Engineer: This site mixes greasy side chains on exposed strands with arginines, lysines and a glutamate. A binder has to cover the nonpolar surface while accommodating the charges beside it. The target is an ATP synthase F1 complex delta/epsilon subunit N-terminal domain-containing protein, and the binder is an antibody Fv, numbered sequentially along each chain.

Target: MKLKVRIITPNGLFVDDKEYDSAYIQTTDGDMTILPMHAPIVSTLKIGTVTLADGSNKEHIHVHRGLVKIDANGIKIITERLYLVDDSGIRKETPAHL

Starting Fv: VH: QVQLQESGPGLVKPSETLSLTCTVSGFSIGNQFLHWVRQAPGKGLEWLGVIDGDGLSAYNTPFTSRLTISVDTSKNQFSLKLSSVTAADTAVYYCARSEDQALAHWGQGTLVTVSS VL: EIVLTQSPDFQSVTPKEKVTITCRASQSILDELHWYQQKPDQSPKLLIKHASTLMSGIPSRFSGSGSGTDFTLTINSLEAEDAATYYCQQSYEYPDTFGQGTKLEIK

Here is the predicted structure of the unmutated complex.
């Protein structure tokens, strides 16, 4: 079972309903790992790294804050600024979408 | 040209609901971050909340029980409802659009007076 | 919530002098601080975003600096039209907050 992830910026869909095993997020209400079929949450993201895991592969996305909605269907993140970082937190080239 | 304009009644009675609409032109409000900010006479700026084009919102803490911000993408409008108003809610109300998290575009503001 | 404290609250300044206005955050906000100018009966106008980026159309006598908790807006040679109230605002996390404002008058 996979988690459907959508990440939206003013420039468009950065992640367009792609499937991952989990998402790690840092919210103003606490840090959490989101798995499929999660109970409903609406919160805000603080500045930090969103980590999307799919098997051994991870995508690390630095977000400059945002709005987040989680439910049984997946997770939606809306942010005005983001960029990719590597495993050490160093910024790397960020494509238009993942 | 990006423009935002507030509209709504300038006078609201205590305990009633203050209702304002911001009409936007020069851009579509989809994927945008839209804010309400107010300023009591002779006082500073107070951020009320933000909404995105999909209707997700965040409100300033004192207002979470009284404030609703909503969006109507078909009319290119977003709105504010503030319930149970008192004289302390008398202010100039501004709508604004952020770019890269800074409030780059502002409406002209509309004064709302709460009085019997 | 993040509190922004501006200094001074009020300043009366002679034309052509250098003016410095400070904004201190209650916690680190990195560079997520913005400066606005508001003249009487007008909407706020964005001058500087992200601590130091001057907006298009803003005179080069305006500059911003700082990161973390301490930020400065500088007007290098004050002009009469710069008489206004200046606000800092943070966008580091919701809710957004503003400083209390600094009113600048011409002597």
């Amino acid at each position: 079972m996979k988690l459907k992830v959508r990440i939206i910026t003013p420039n468009g869909l950065f992640v367009d309903d792609k499937e991952y095993d989990s998402a790690y997020i840092q919210t103003t209400d606490g840090d959490m790992t989101i798995l499929p079929m999660h109970a409903p949450i609406v919160s805000t993201l603080k500045i930090g790294t969103v980590t999307l895991a799919d098997g051994s592969n991870k995508e690390h996305i630095h977000v400059h804050r945002g709005l987040v909605k989680i439910d049984a269907n997946g997770i939606k993140i809306i942010t005005e600024r983001l960029y990719l970082v590597d495993d050490s937190g160093i910024r790397k080239e960020t494509p238009a979408h993942l | 040209q990006v423009q935002l304009q507030e509209s709504g009644p300038g006078l609201v009675k205590p305990s009633e609901t203050l209702s304002l609409t911001c009409t936007v032109s020069g851009f579509s409000i989809g994927n945008q971050f839209l804010h309400w900010v107010r300023q009591a006479p002779g006082k500073g700026l107070e951020w009320l909340g933000v909404i995105d084009g999909d209707g997700l919102s965040a409100y300033n803490t004192p207002f979470t029980s009284r404030l609703t911000i909503s969006v109507d993408t078909s009319k290119n409008q977003f709105s504010l409802k503030l319930s149970s108003v008192t004289a302390a809610d008398t202010a100039v109300y501004y709508c604004a659009r952020s770019e890269d998290q800074a409030l780059a575009h502002w409406g002209q503001g509309t004064l709302v007076t709460v009085s019997s | 919530e993040i509190v922004l404290t501006q200094s001074p609250d009020f300043q009366s300044v002679t034309p052509k002098e250098k003016v410095t206005i400070t904004c201190r955050a209650s916690q680190s906000i990195l560079d997520e601080l913005h400066w606005y100018q508001q003249k009487p009966d007008q909407s706020p106008k964005l001058l500087i975003k992200h601590a130091s980026t001057l907006m298009s159309g803003i005179p080069s006598r305006f500059s911003g600096s700082g990161s973390g908790t301490d930020f400065t807006l500088t007007i290098n040679s004050l002009e009469a039209e710069d008489a206004a109230t200046y606000y800092c605002q943070q966008s580091y996390e919701y809710p957004d907050t503003f400083g209390q404002g600094t009113k600048l008058e011409i002597k």

Analyst: All structures and outcomes here are computed from predicted complexes, not measured. At the start, heavy-chain F33 and L56 and light-chain Y94 cover the target strands around L67 and I78, while acidic binder residues pair with the target's R65, K76 and R81. Each design is compared with the best so far, its parent.

Engineer: What comes of heavy-chain N31T, Q32N and D100Y together?

Analyst: That design ranks far worse. Heavy-chain T31 still meets target P10, but N32 loses a faint contact there. Heavy-chain Y100 lies against target R81 without the aspartate's salt bridge, although light-chain D31 picks one up. The lost charge may matter, but the replacements cannot be separated.

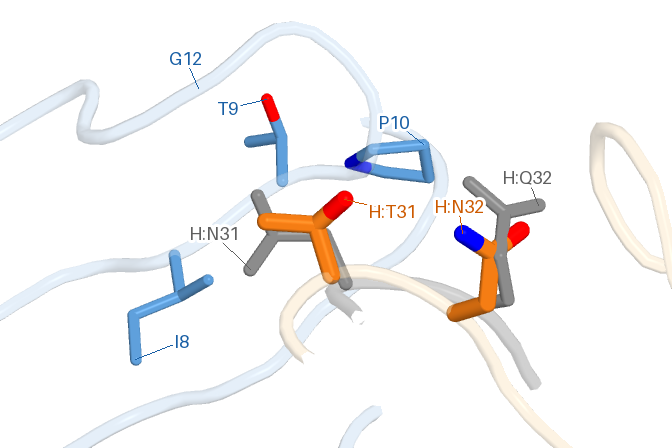
Heavy-chain N31T and Q32N near target T9 and P10, with old side chains gray, new ones orange and target residues blue. Throughout, dashed lines are the polar contacts of just the one model drawn; the text follows the consensus of the predictions, so the two can differ.

Engineer: And light-chain Y94D?

Analyst: It is predicted to diminish binding sharply. The tyrosine spans target T44, R65, G66 and L67, whereas the aspartate variant cannot be placed reliably. A short, charged group is probably a poor substitute for that broad ring.

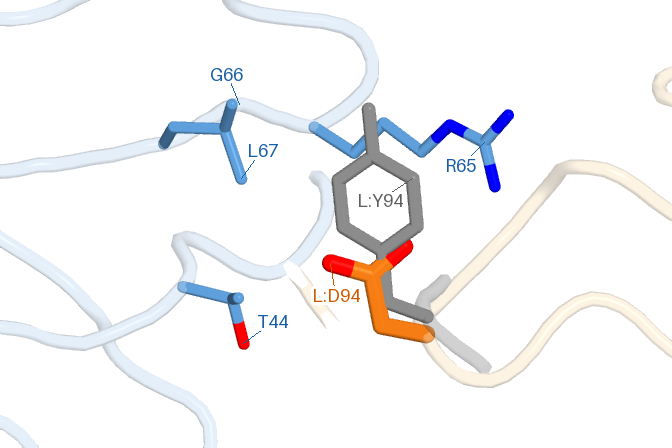
Light-chain Y94D, laid onto the parent's pose, beside target T44, R65, G66 and L67.

Engineer: How does heavy-chain D52F fare?

Analyst: It ranks better and becomes the parent. In CDR-H2, the aspartate rests on target I78, and phenylalanine reaches I8 as well. These isoleucines plausibly suit a nonpolar ring better than a carboxylate, which is costly to remove from water.

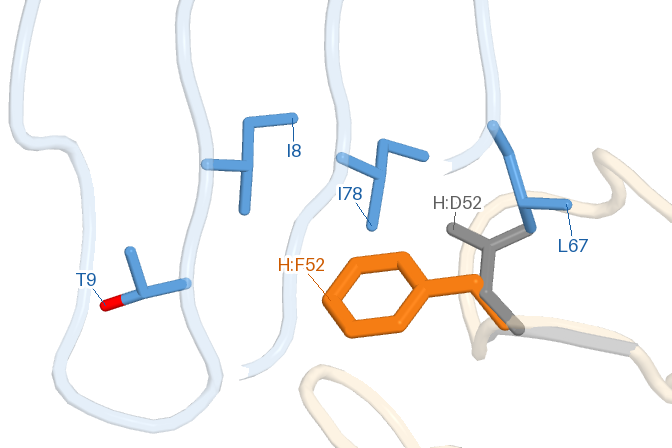
Heavy-chain D52F beside target I8 and I78.

Engineer: What about heavy-chain S57Y with light-chain Y94W?

Analyst: The pair is predicted to be harmless but no help, so the parent stays. Heavy-chain 57 only grazes target L67 either way. Light-chain W94 covers the same target residues as tyrosine, suggesting room for a larger ring.

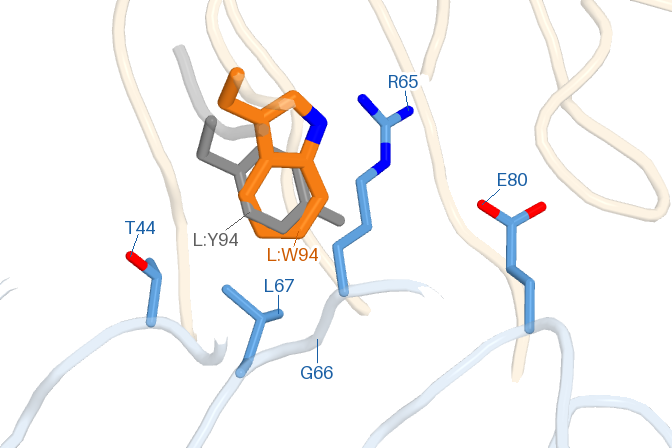
Light-chain Y94W with target T44, R65, G66 and L67.

Engineer: What does heavy-chain D54F do?

Analyst: It ranks far worse. This CDR-H2 position trades its salt bridge with target K76 for contact with target I8. The extra nonpolar contact apparently cannot repay the loss of the charge pair.

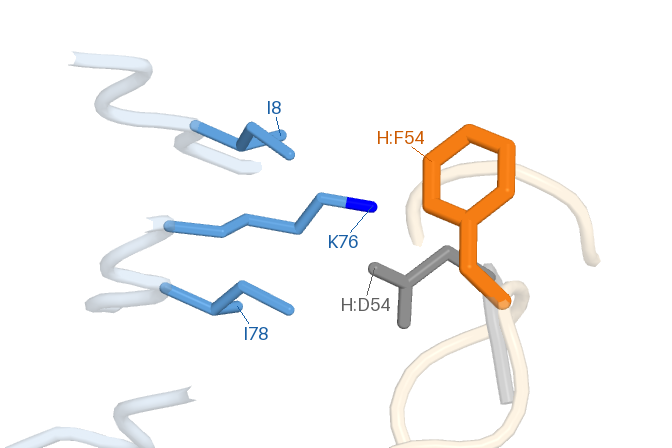
Heavy-chain D54F near target I8, K76 and I78.

Engineer: And light-chain Y92L plus Y94F?

Analyst: Together they are predicted to boost binding, and both carry forward. These CDR-L3 positions keep their target partners: I47 for the leucine, and T44, R65, G66 and L67 for the phenylalanine. Heavy-chain S98 and Q101 actually lose hydrogen bonds to target E80, so the contacts do not explain the gain.

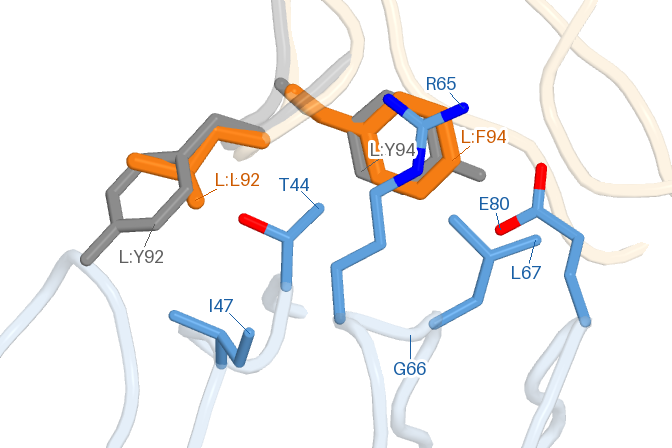
Light-chain Y92L and Y94F with target T44, I47, R65 and L67.

Engineer: What happens with light-chain F94P?

Analyst: Predicted binding diminishes greatly. Of the ring's target partners, proline retains only T44, and light-chain S91 loses its backbone hydrogen bond to target R65. Along with the aspartate result, this suggests the position needs an aromatic face.

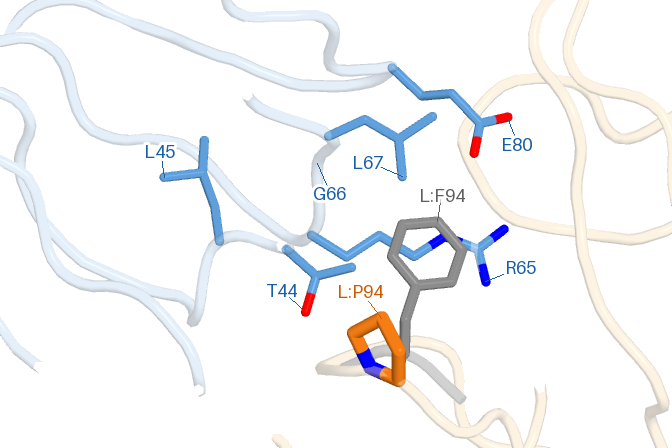
Light-chain F94P beside target T44, R65, G66 and L67.

Engineer: How about heavy-chain L56F?

Analyst: It ranks worse. The ring keeps leucine's contacts with target L67, V68, K69 and I78 and adds V42, but heavy-chain F33 loses touch with target L67. Greater bulk here may disturb neighbouring packing.

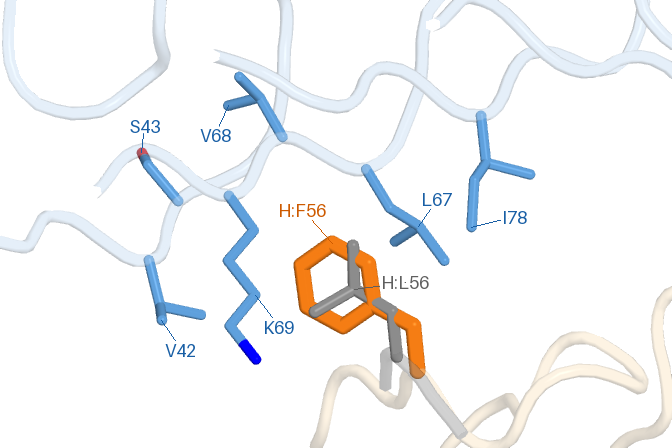
Heavy-chain L56F among target V42, L67, K69 and I78.

Engineer: Suppose heavy-chain F33L, F52L and L56W come together?

Analyst: That is predicted to be very harmful. In the parent, these residues surround target I78 and extend to I8, P10 and L67. The variant has no dependable placement. Reshaping the whole cluster may spoil its fit, but no single replacement can be blamed.

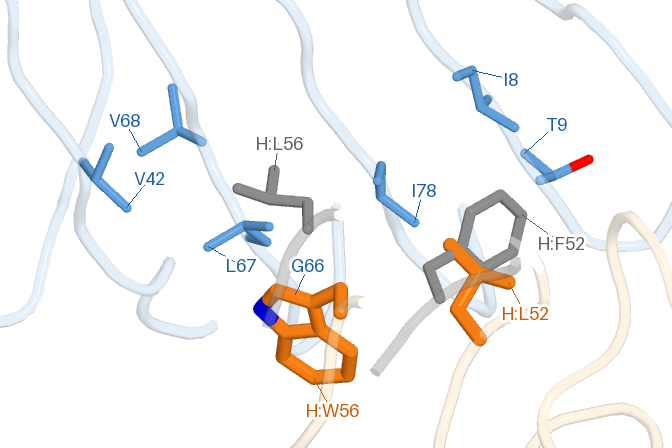
Heavy-chain L56W and F52L with target I8, V42, L67 and I78.

Engineer: What if heavy-chain L56F is paired with light-chain H50Y?

Analyst: The design ranks worse. Heavy-chain F56 again adds target V42. In CDR-L2, tyrosine lies against target R81 and hydrogen-bonds to it, where histidine hardly reaches, but light-chain E32 loses its salt bridge to that arginine. Since L56F ranks worse alone, the tyrosine's own effect is unclear.

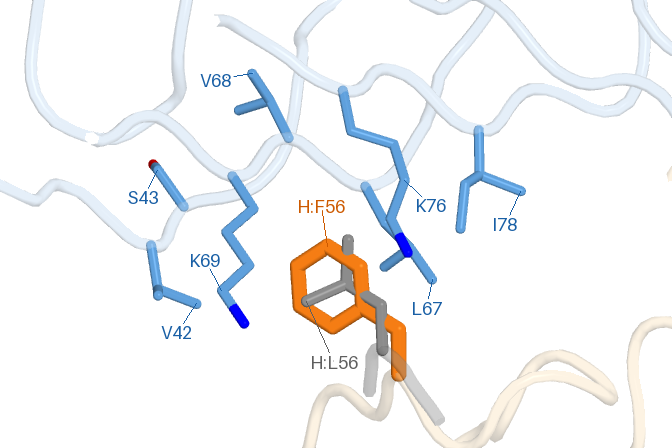
Heavy-chain L56F near target V42, L67, V68 and I78.

Engineer: And heavy-chain F33T with light-chain E32Y and L92P?

Analyst: This combination ranks far worse. Heavy-chain F33, in CDR-H1, touches target P10, L67, I78, T79 and E80, while threonine keeps only E80. Light-chain Y32 retains the hydrogen bond to target H64 and reaches I47, but forfeits the R81 salt bridge. Light-chain P92 still meets target I47. Lost packing and lost charge are both plausible causes.

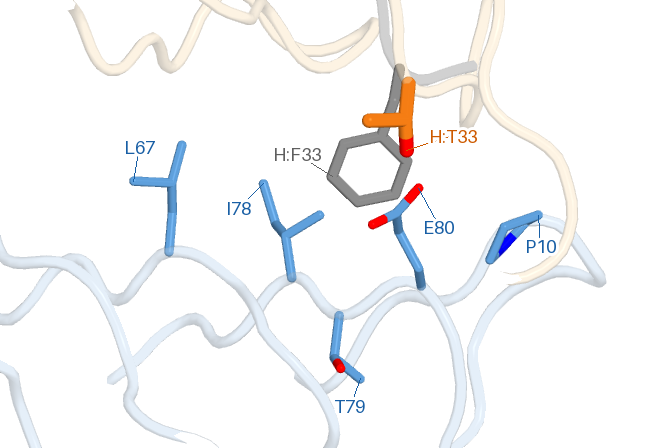
Heavy-chain F33T with target P10, L67, I78, T79 and E80.

Engineer: Where does heavy-chain L103F with light-chain D31E and L92Y land?

Analyst: About level with the parent, which is kept. Neither heavy-chain 103 nor light-chain 31 holds a steady target contact before or after. Light-chain 92 meets target I47 with either side chain, so it seems permissive.

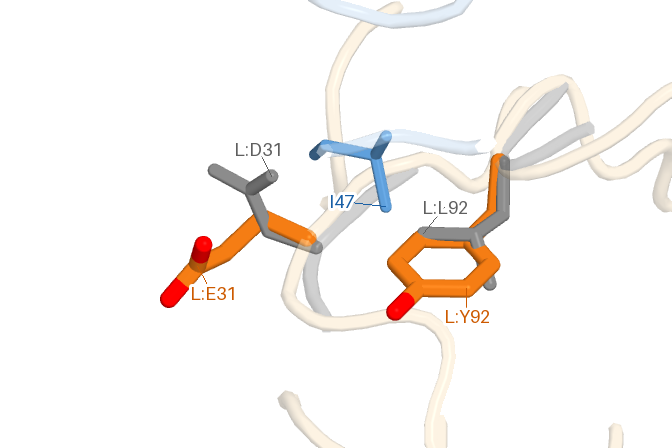
Light-chain L92Y and D31E with target I47.

Engineer: What about heavy-chain L56P and S98R?

Analyst: They are predicted to be harmful. Proline loses leucine's contact with target V68, and the bridge from heavy-chain D54 to target K76 disappears. In CDR-H3, arginine pairs with target E80, which serine only brushes, but also approaches target R65. Charge repulsion or a distorted CDR-H2 could outweigh the new pair.

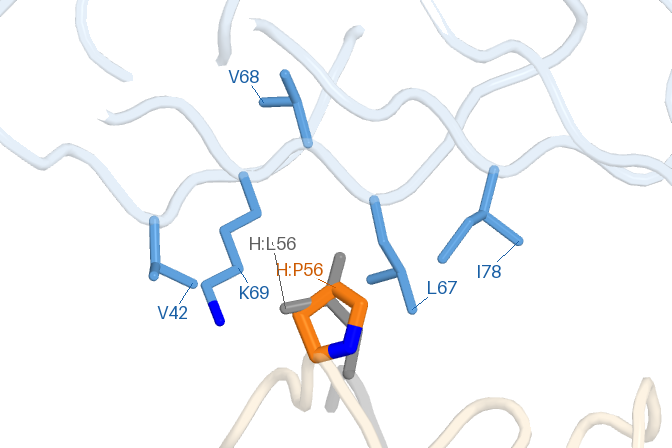
Heavy-chain L56P beside target L67, V68, K69 and I78.

Engineer: How does heavy-chain F52Y compare?

Analyst: It ranks far worse. Tyrosine keeps target I78 but loses I8, and heavy-chain D100 loses its salt bridge with target R81. The added hydroxyl probably suits the isoleucine patch poorly, consistent with phenylalanine also outranking aspartate here.

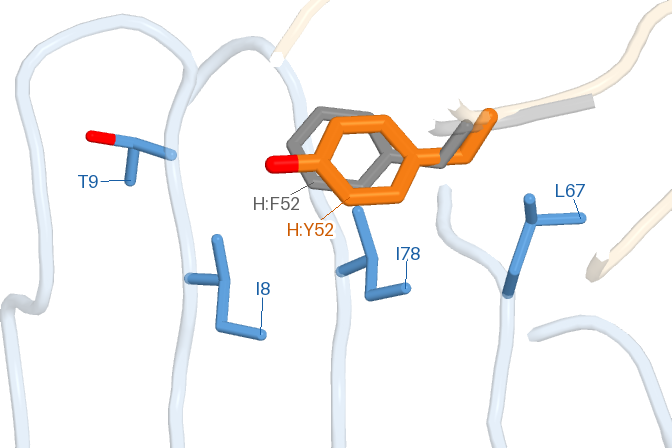
Heavy-chain F52Y beside target I8 and I78.

Engineer: And heavy-chain Q101N with light-chain L30D and L92A?

Analyst: The set is predicted to be helpful and becomes the parent. Heavy-chain N101 keeps glutamine's hydrogen bond to the target H64 backbone. It rests against target R65 and R81, no longer hydrogen-bonding to R81, and its own backbone bonds to target E80. Light-chain A92 still touches target I47, while light-chain D30 only skims the surface. Target R81 swaps a salt bridge with heavy-chain D100 for one with light-chain D31. The rearranged polar network may explain the gain, though no replacement earns the credit alone.

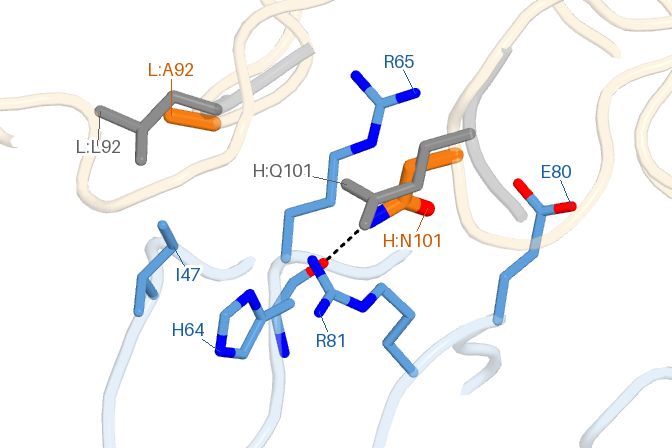
Heavy-chain Q101N and light-chain L92A with target I47, H64, R65, E80 and R81.

Engineer: What follows from heavy-chain S98P and light-chain F94Y?

Analyst: The ranking is essentially unchanged, so neither is kept. Proline touches target E80 in place of serine's hydrogen bond, and tyrosine covers the same target patch as phenylalanine. That hydrogen bond may be dispensable, or offset by new ones from heavy-chain N31 to the target backbone at T9 and P10.

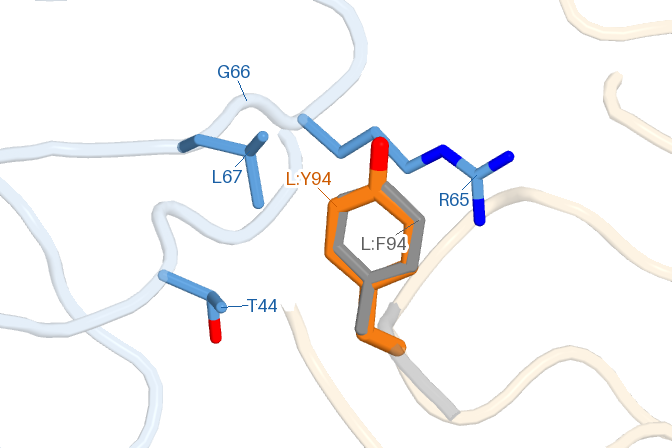
Light-chain F94Y with target T44, R65, G66 and L67.

Engineer: Which design is best overall?

Analyst: The one carrying heavy-chain D52F and Q101N with light-chain L30D, Y92A and Y94F. It ranks far better than the start, and its interface is predicted with confidence.

Its sequence is: VH: QVQLQESGPGLVKPSETLSLTCTVSGFSIGNQFLHWVRQAPGKGLEWLGVIFGDGLSAYNTPFTSRLTISVDTSKNQFSLKLSSVTAADTAVYYCARSEDNALAHWGQGTLVTVSS VL: EIVLTQSPDFQSVTPKEKVTITCRASQSIDDELHWYQQKPDQSPKLLIKHASTLMSGIPSRFSGSGSGTDFTLTINSLEAEDAATYYCQQSAEFPDTFGQGTKLEIK

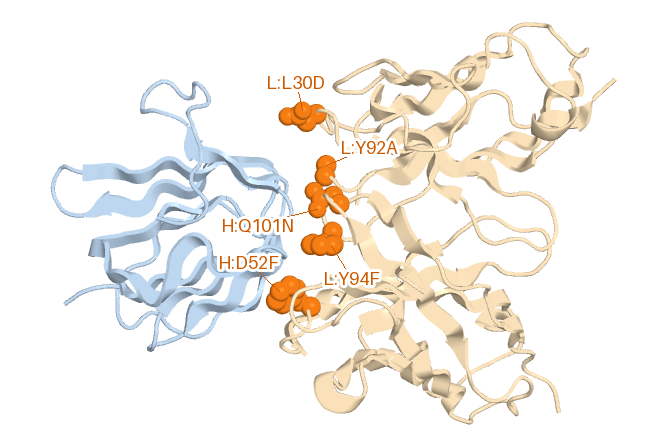
The whole final complex, with the target pale blue, the binder pale orange and side chains that differ from the start as orange spheres.

Engineer: So what does this target want from a binder?

Analyst: The predictions favor closely fitted nonpolar side chains over the target's I8, L67 and I78: phenylalanine at heavy-chain 33 and 52, and leucine at heavy-chain 56. They also favor an aromatic ring at light-chain 94, across target T44 and R65 through L67, where phenylalanine, tyrosine and tryptophan all appear acceptable. Light-chain 92 seems to tolerate a range of sizes against target I47.

Around that core, they favor acidic partners for the target's positive charges: heavy-chain D54 for K76, light-chain D31 and E32 for R81, and light-chain D96 for R65. Of these, only D54 is supported by an isolated replacement. A compact amide at heavy-chain 101 fits among the target's H64, R65, E80 and R81.

The predictions argue against polar groups at heavy-chain 52, extra bulk at heavy-chain 56, trading heavy-chain D54 for a greasy ring, and aspartate or proline at light-chain 94. Shrinking heavy-chain F33 or placing a positive charge near target R65 also looks risky, though that evidence comes only from combined replacements.